# Fitting a minibinder to the helices of a DUF721 protein

The target, a bacterial DUF721 domain-containing protein: MAKSLGDVLQELLHQYGLAQRVKEFEAMNLWPEVVGEQVAKVSAACDVRDGCLYVEVTNSVWRNELYYMKPEIIAKINRKIGQNLIHDILLV

The starting design, an 86-residue minibinder: NPNLTPEERRFDHRVSYIMHRPLIRGEGSPRETVEELVDALEAVDEPSLRQIDLIERMAEAFAAADPDALDEELRERIERARRAKQ

Predicted structure:
């Protein structure tokens, strides 16, 4: 079959070493959806490095609550992006 | 790429950002995406052949699916970057 535009672009991203960073941006963009509106008001995903999602949290009560929710949030993010990209969340 | 300069990393991060919208979220038009890619290339003072080749190959891929994505203006901007490399 002829390759789709998406397939060609994904091959180019892989050839030039950019494919993982594209998925990392997707993981960061999923944060508000996964955690919900109230948490998104006091937090922001700011980077992914070495499989760790860095999240700034400005509210100490929610920082404590999020600490215990990490496994569930990680699972939701990875399921939505279709790969096991994130293995930890670092609350900063 | 572990040996990228800071400028090369910024360029790659910018291209990755531009591409995540159409590829992952299905957002943005092909023409807008190609224009953003060309903008990113022009923001580099002395782009490498790798950077120029990446942008040109992505633009041609979009154009193969949607000829309006890469018009004469955008082609000339890419060509200008390549000519300046000589």
């Amino acid at each position: 079959m002829a390759k789709s535009l998406g397939d060609v672009l994904q091959e180019l991203l892989h050839q030039y070493g950019l494919a993982q960073r594209v998925k990392e941006f997707e993981a960061m963009n999923l944060w508000p959806e996964v955690v919900g509106e109230q948490v998104a008001k006091v937090s922001a995903a700011c980077d992914v490095r070495d499989g760790c999602l860095y999240v700034e949290v400005t509210n100490s009560v929610w920082r404590n609550e999020l600490y215990y929710m990490k496994p569930e949030i990680i699972a939701k993010i990875n399921r939505k992006i279709g790969q096991n990209l994130i293995h930890d969340i670092l609350l900063v | 790429n572990p040996n990228l300069t800071p400028e090369e990393r910024r360029f790659d991060h910018r291209v990755s950002y531009i591409m995540h919208r159409p590829l992952i979220r299905g957002e943005g038009s092909p023409r807008e995406t190609v224009e953003e890619l060309v903008d990113a290339l022009e923001a580099v003072d002395e782009p490498s052949l790798r950077q120029i080749d990446l942008i040109e190959r992505m633009a041609e891929a979009f154009a193969a699916a949607d000829p309006d994505a890469l018009d004469e203006e955008l082609r000339e901007r890419i060509e200008r970057a390549r000519r300046a490399k000589q």

The site is largely helical. Binder helix 1 lies along the target's Leu9, Leu13, Leu18, Arg21, Val22 and Phe25, while helix 3 covers the stretch from Leu5 to Tyr16. Every structure and binding outcome here comes from a model, and none is measured. Each step makes substitutions in the incumbent, the best design so far, and is compared with it.

## Helix 1 and the target's Leu18 to Asn29

What does Val15Ile/Ser16Lys do to binding? It weakens predicted binding. Binder position 15 keeps touching target Leu18, but Lys16 leaves the serine's place against target Arg21, Val22 and Phe25 to meet Leu18 and form a salt bridge with Asp47. Binder Tyr17 and Ile24 also lose their packing, suggesting that the long lysine displaces the helix.

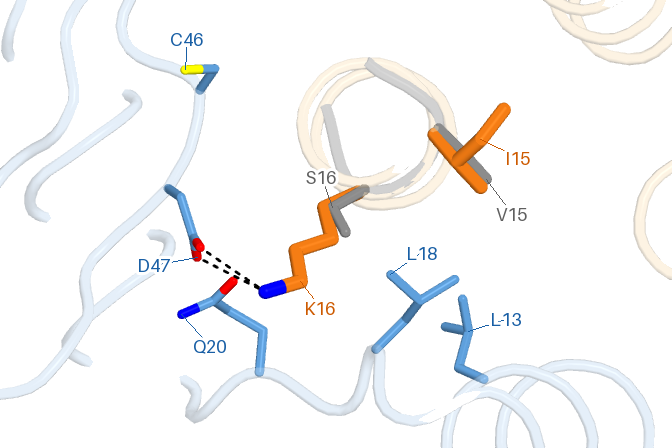
Ser16Lys/Val15Ile near target Leu18 and Asp47, with the old binder laid onto the new pose, old side chains gray, new ones orange and target residues blue. Only one of the repeated predictions is pictured each time, with dashes for its possible hydrogen bonds; the description keeps to bonds found in a majority of the models.

True or false: relative to the incumbent, Ile24Ser/Arg50Lys would favor binding. False; modelled binding is about the same. Binder Ser24 gives up target Val22 but hydrogen-bonds to Glu26. Lys50 still rests on target Tyr16, without the arginine's bond to its backbone. The gains and losses may cancel.

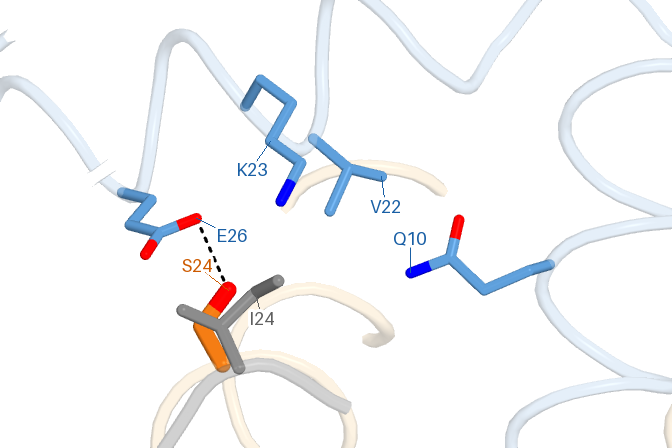
Ile24Ser beside target Val22 and Glu26.

How does His20Trp/Leu54Phe look for binding? Unremarkable, with little computed change. Binder Trp20 spreads over target Phe25, Glu26 and Asn29, and Phe54 reaches beyond target Tyr16 to Leu12, Leu13 and Leu18. Hydrogen bonds to target Asn29 and Tyr16 disappear, perhaps offsetting the wider coverage.

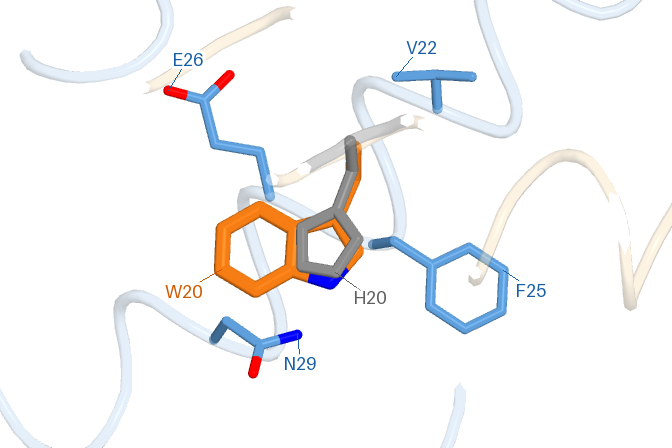
His20Trp with target Phe25, Glu26 and Asn29.

Would Asp12Asn/His13Asn strengthen the binder's grip? Yes, the predicted grip is stronger, and this design becomes the incumbent. Binder Asn12 stays against target Leu18, while Asn13 hydrogen-bonds to target Arg21, which the histidine only leaned on. A neutral amide may suit a leucine neighbor better than a charged aspartate, and an amide oxygen is a natural partner for arginine. Either substitution could be responsible.

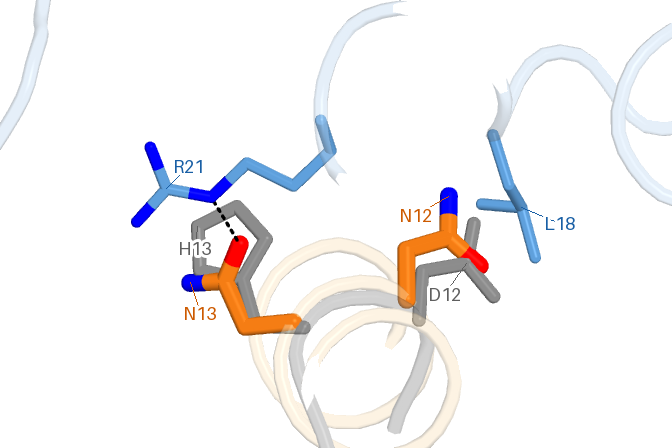
His13Asn/Asp12Asn facing target Leu18 and Arg21.

Does the Asn13Gln/Arg50Glu variant gain or lose affinity? It loses predicted affinity. Binder Gln13 keeps the bond to target Arg21, but Ser16 slips off target Val22. Glu50 touches target Tyr16 and loses the arginine's backbone bond, which in the incumbent goes to target Gln15. The longer glutamine may nudge helix 1, though this pair cannot assign blame.

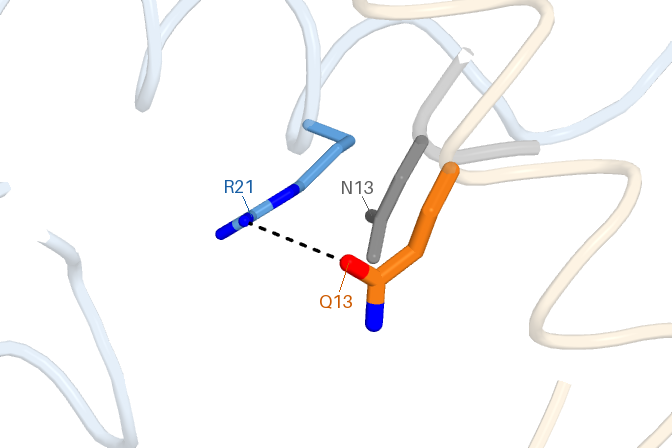
Asn13Gln next to target Arg21.

## Both helices around the target's leucines and Tyr16

What happens to binding with Leu23Ala/Leu54Val? Nothing notable; modelled binding holds steady. Binder Ala23 still meets target Leu9 and adds a backbone hydrogen bond to Gln10, while Val54 stays on target Tyr16. Binder Met58 loses target Leu9, but Arg25 gains a salt bridge to target Glu26. Neither binder leucine seems to need its full size.

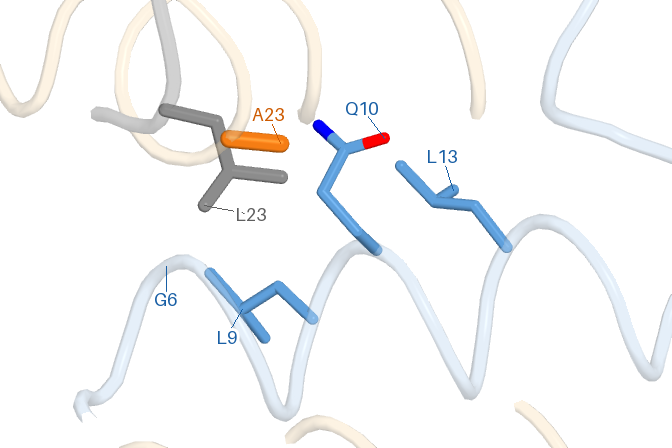
Leu23Ala with target Leu9, Gln10 and Leu13.

True or false: Asn12Arg/Ser16Tyr would favor binding. False; predicted binding falls sharply, and no reliable pose emerges. The incumbent has Asn12 against target Leu18 and Ser16 tucked among target Arg21, Val22 and Phe25. Tyrosine may be too bulky for that space, and the new arginine might be repelled by target Arg21, but there are no new contacts to check.

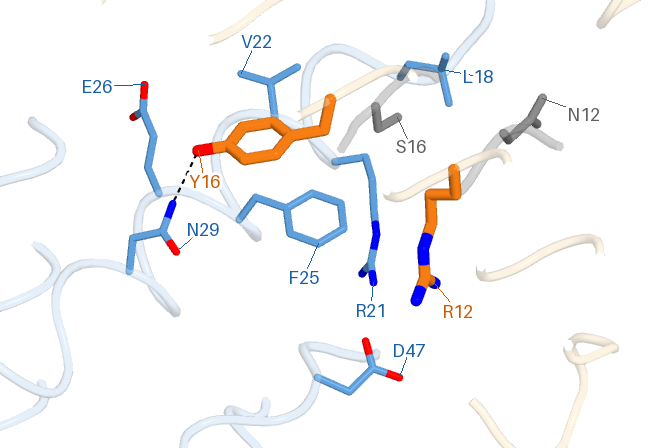
Ser16Tyr/Asn12Arg with target Leu18, Arg21, Val22 and Phe25.

What is the outlook for Asn12Ser/Leu54Ile? Computed binding is essentially unchanged. The shorter Ser12 only grazes target Leu18, Ile54 keeps the contact with target Tyr16, and binder Asp53 gains a hydrogen bond to that tyrosine. Close packing at binder position 12 appears dispensable.

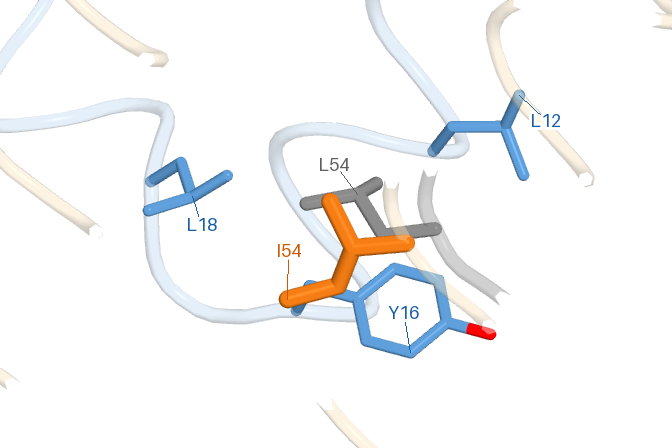
Leu54Ile beside target Leu12, Tyr16 and Leu18.

Would Ser16Trp/Met58Tyr tighten the grip? No, the predicted grip is much weaker, and the model cannot place the binder with confidence. In the incumbent, Ser16 fits against target Arg21, Val22 and Phe25, and flexible Met58 lies on target Leu9 and Leu13. A rigid ring could overfill either spot, although this is another setback involving a larger residue at binder position 16.

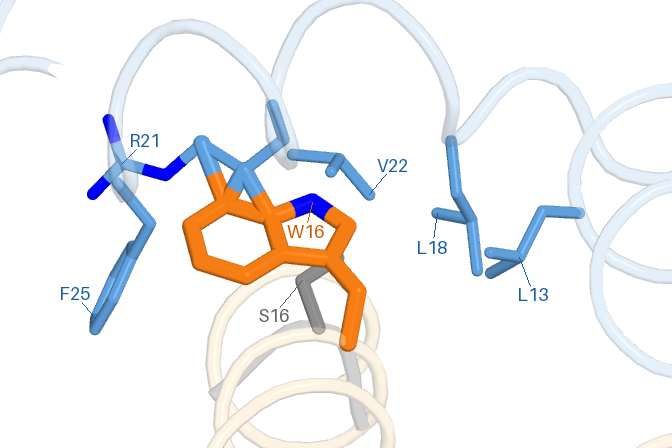
Ser16Trp with target Arg21, Val22 and Phe25.

Is affinity gained or lost with Asn13Trp/Asp53Ile? The model predicts a large loss. Binder Trp13 lies against target Phe25 and gives up the bond to Arg21, while position 53 hardly reaches target Tyr16 before or after. Binder Ser16 loses target Val22, and Arg57 loses its bond to target Tyr16. The tryptophan is the likelier cause, since it replaces a direct polar contact with bulk.

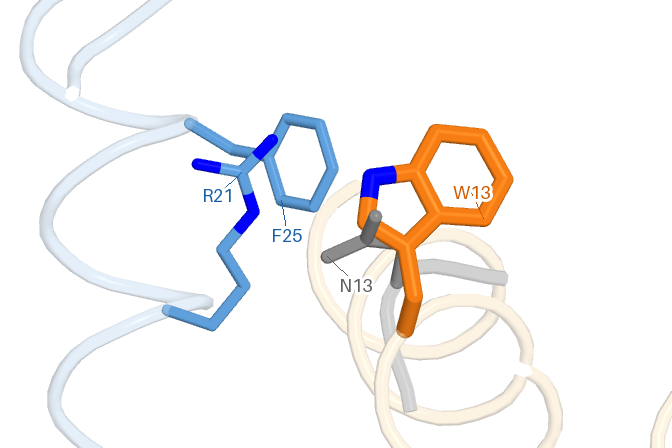
Asn13Trp near target Arg21 and Phe25.

What does Asn12Gln/Leu54Glu do to binding? Very little, in the prediction. Binder Gln12 keeps target Leu18 and adds a hydrogen bond to the backbone of Gly17. Glu54 still lies against target Tyr16, while binder Met58 shifts from target Leu9 and Leu13 to Leu12. Position 54 accepts even a charge, so it is probably partly exposed.

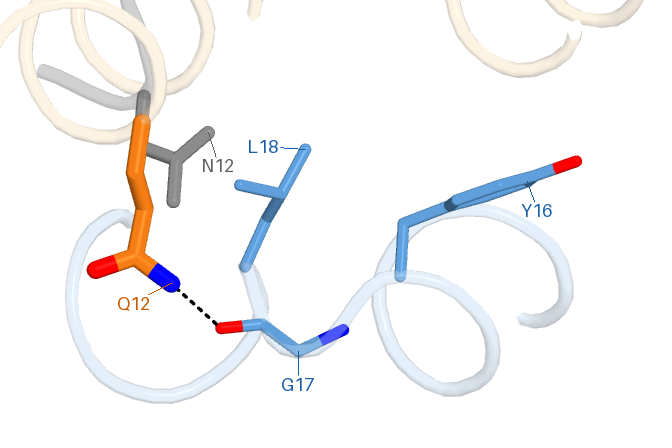
Asn12Gln with target Gly17 and Leu18.

True or false: Arg50Lys/Leu54Ile would improve on the incumbent. False; expected binding stays level. Both new side chains touch target Tyr16, as the old ones do, and the arginine's bond to the backbone of target Gln15 goes. That bond seems to contribute little.

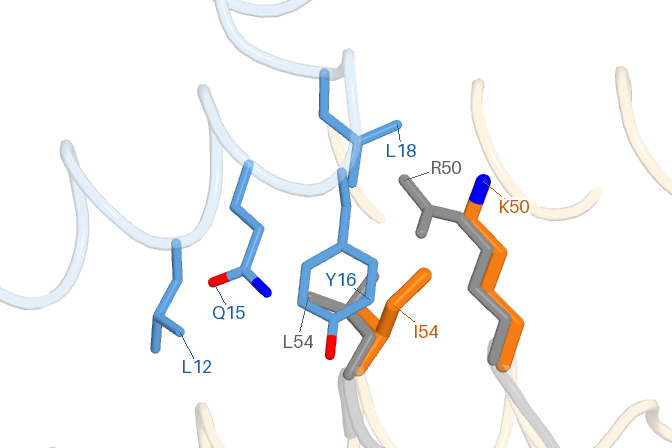
Leu54Ile/Arg50Lys around target Gln15 and Tyr16.

How does Pro22Phe/Arg50Glu look? Promising: predicted binding improves, and this becomes the incumbent. Binder Pro22 has no lasting target contact, whereas Phe22 packs against target Leu5 and Leu9. Glu50 keeps target Tyr16 without the bond to Gln15, and binder His20 now hydrogen-bonds to target Glu26. Covering the leucines with a nonpolar ring is the likelier benefit, since Arg50Glu also appears in an earlier, weaker variant, but neither substitution is tested alone.

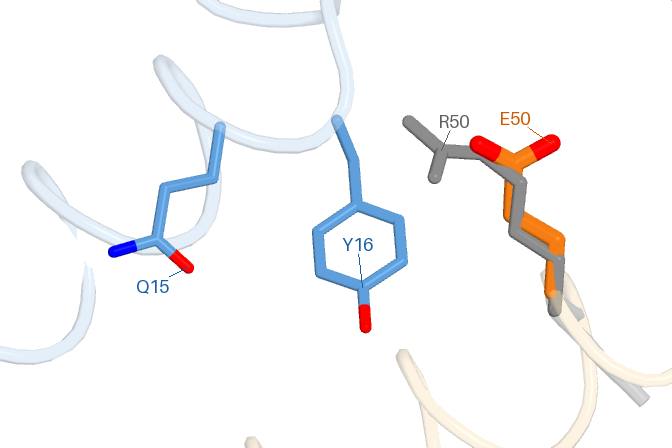
Arg50Glu beside target Gln15 and Tyr16.

## The polar rim near the target's Glu26

Would Arg9Ala/His20Phe strengthen the grip? No, modelled binding stays roughly where it was. Binder Ala9 removes a positive charge near target Arg49 and makes no steady contact itself. Phe20 covers target Phe25, Glu26 and Asn29 as the histidine does, without its bond to Glu26. Either both effects are small or they cancel.

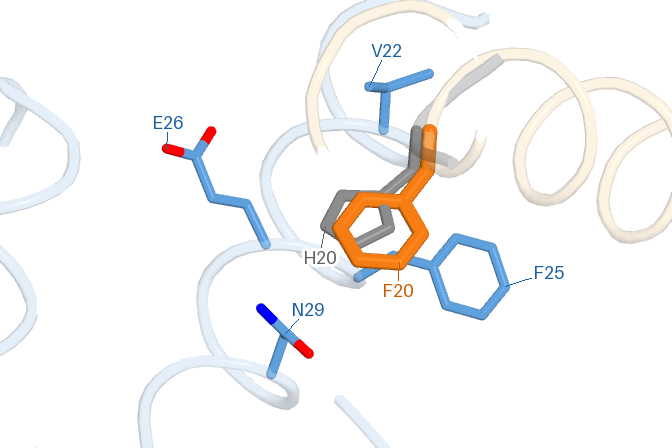
His20Phe against target Phe25, Glu26 and Asn29.

Does Ile24Leu/Glu50Met gain or lose affinity? Neither; predicted affinity is about the same. Binder Leu24 takes over the contact with target Glu26, and Met50 the contact with target Tyr16. The glutamate's charge appears unnecessary there.

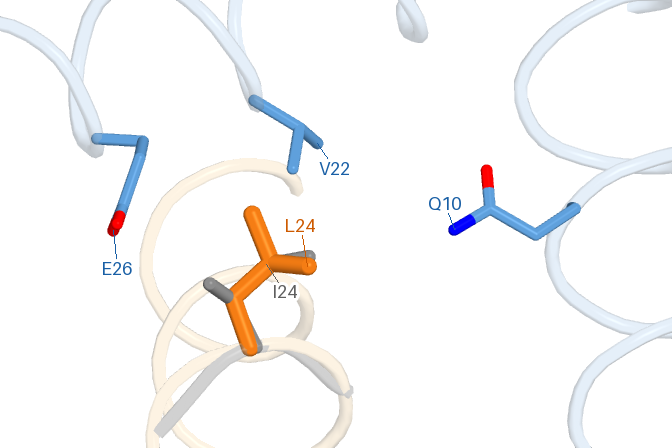
Ile24Leu near target Val22 and Glu26.

What does Ser16Ala/His20Phe do to binding? Computed binding holds steady. Binder Ala16 keeps target Arg21 and Phe25 while losing Val22, and Phe20 again keeps the histidine's packing without its hydrogen bond. This suggests that position 16 needs smallness more than a hydroxyl.

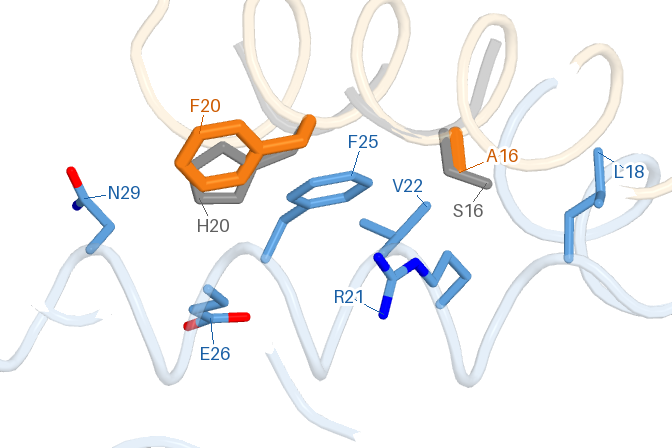
His20Phe/Ser16Ala with target Arg21, Phe25 and Glu26.

True or false: Ile24Leu/Asp53His would favor binding. False; the prediction hardly moves. Binder Leu24 rests on target Glu26 as the isoleucine does, and His53, like the aspartate, only brushes target Tyr16. Binder Arg57 loses its bond to that tyrosine at no evident cost.

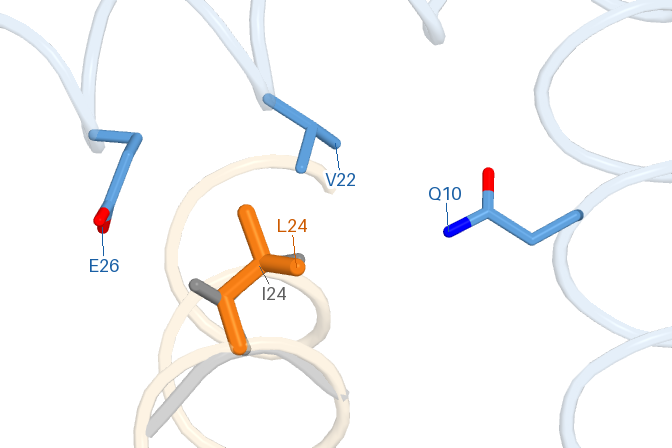
Ile24Leu alongside target Gln10 and Glu26.

## What this target wants from a binder

The best design carries Asp12Asn/His13Asn/Pro22Phe/Arg50Glu. It has a confidently modelled interface and is predicted to bind far better than the start.

Its sequence: NPNLTPEERRFNNRVSYIMHRFLIRGEGSPRETVEELVDALEAVDEPSLEQIDLIERMAEAFAAADPDALDEELRERIERARRAKQ

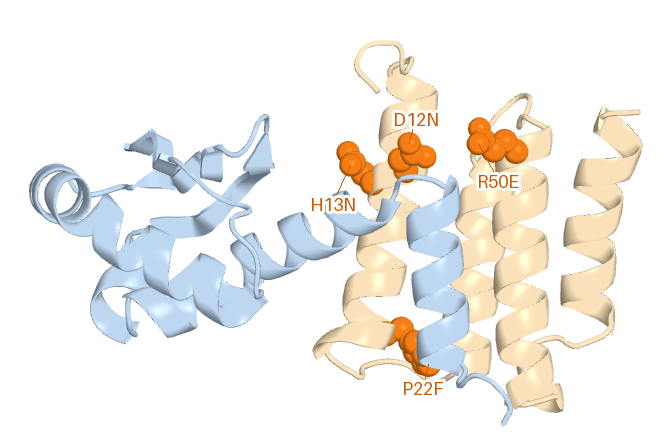
The final complex, with the target pale blue, the binder pale orange and side chains that differ from the start as orange spheres.

The predictions favor nonpolar cover for the target's Leu5, Val8, Leu9 and Leu13, supplied by binder Met19, Phe22, Leu23, Met58, Ala61, Phe62 and Ala65. Several of these are never varied, so their role rests on the structure alone. Near target Arg21 and Phe25, the favored side chains are compact: asparagine at binder position 13 to hydrogen-bond with the arginine, and serine or alanine at 16. Neutral polar residues suit binder position 12, beside target Leu18.

Binder position 20 accepts several rings against target Phe25, and positions 24, 50 and 54 tolerate varied chemistry. Because substitutions always come in pairs, the cautions are inferences, but the predictions argue against long or bulky residues at binder positions 13 and 16, and leave Arg12 and Tyr58 under suspicion.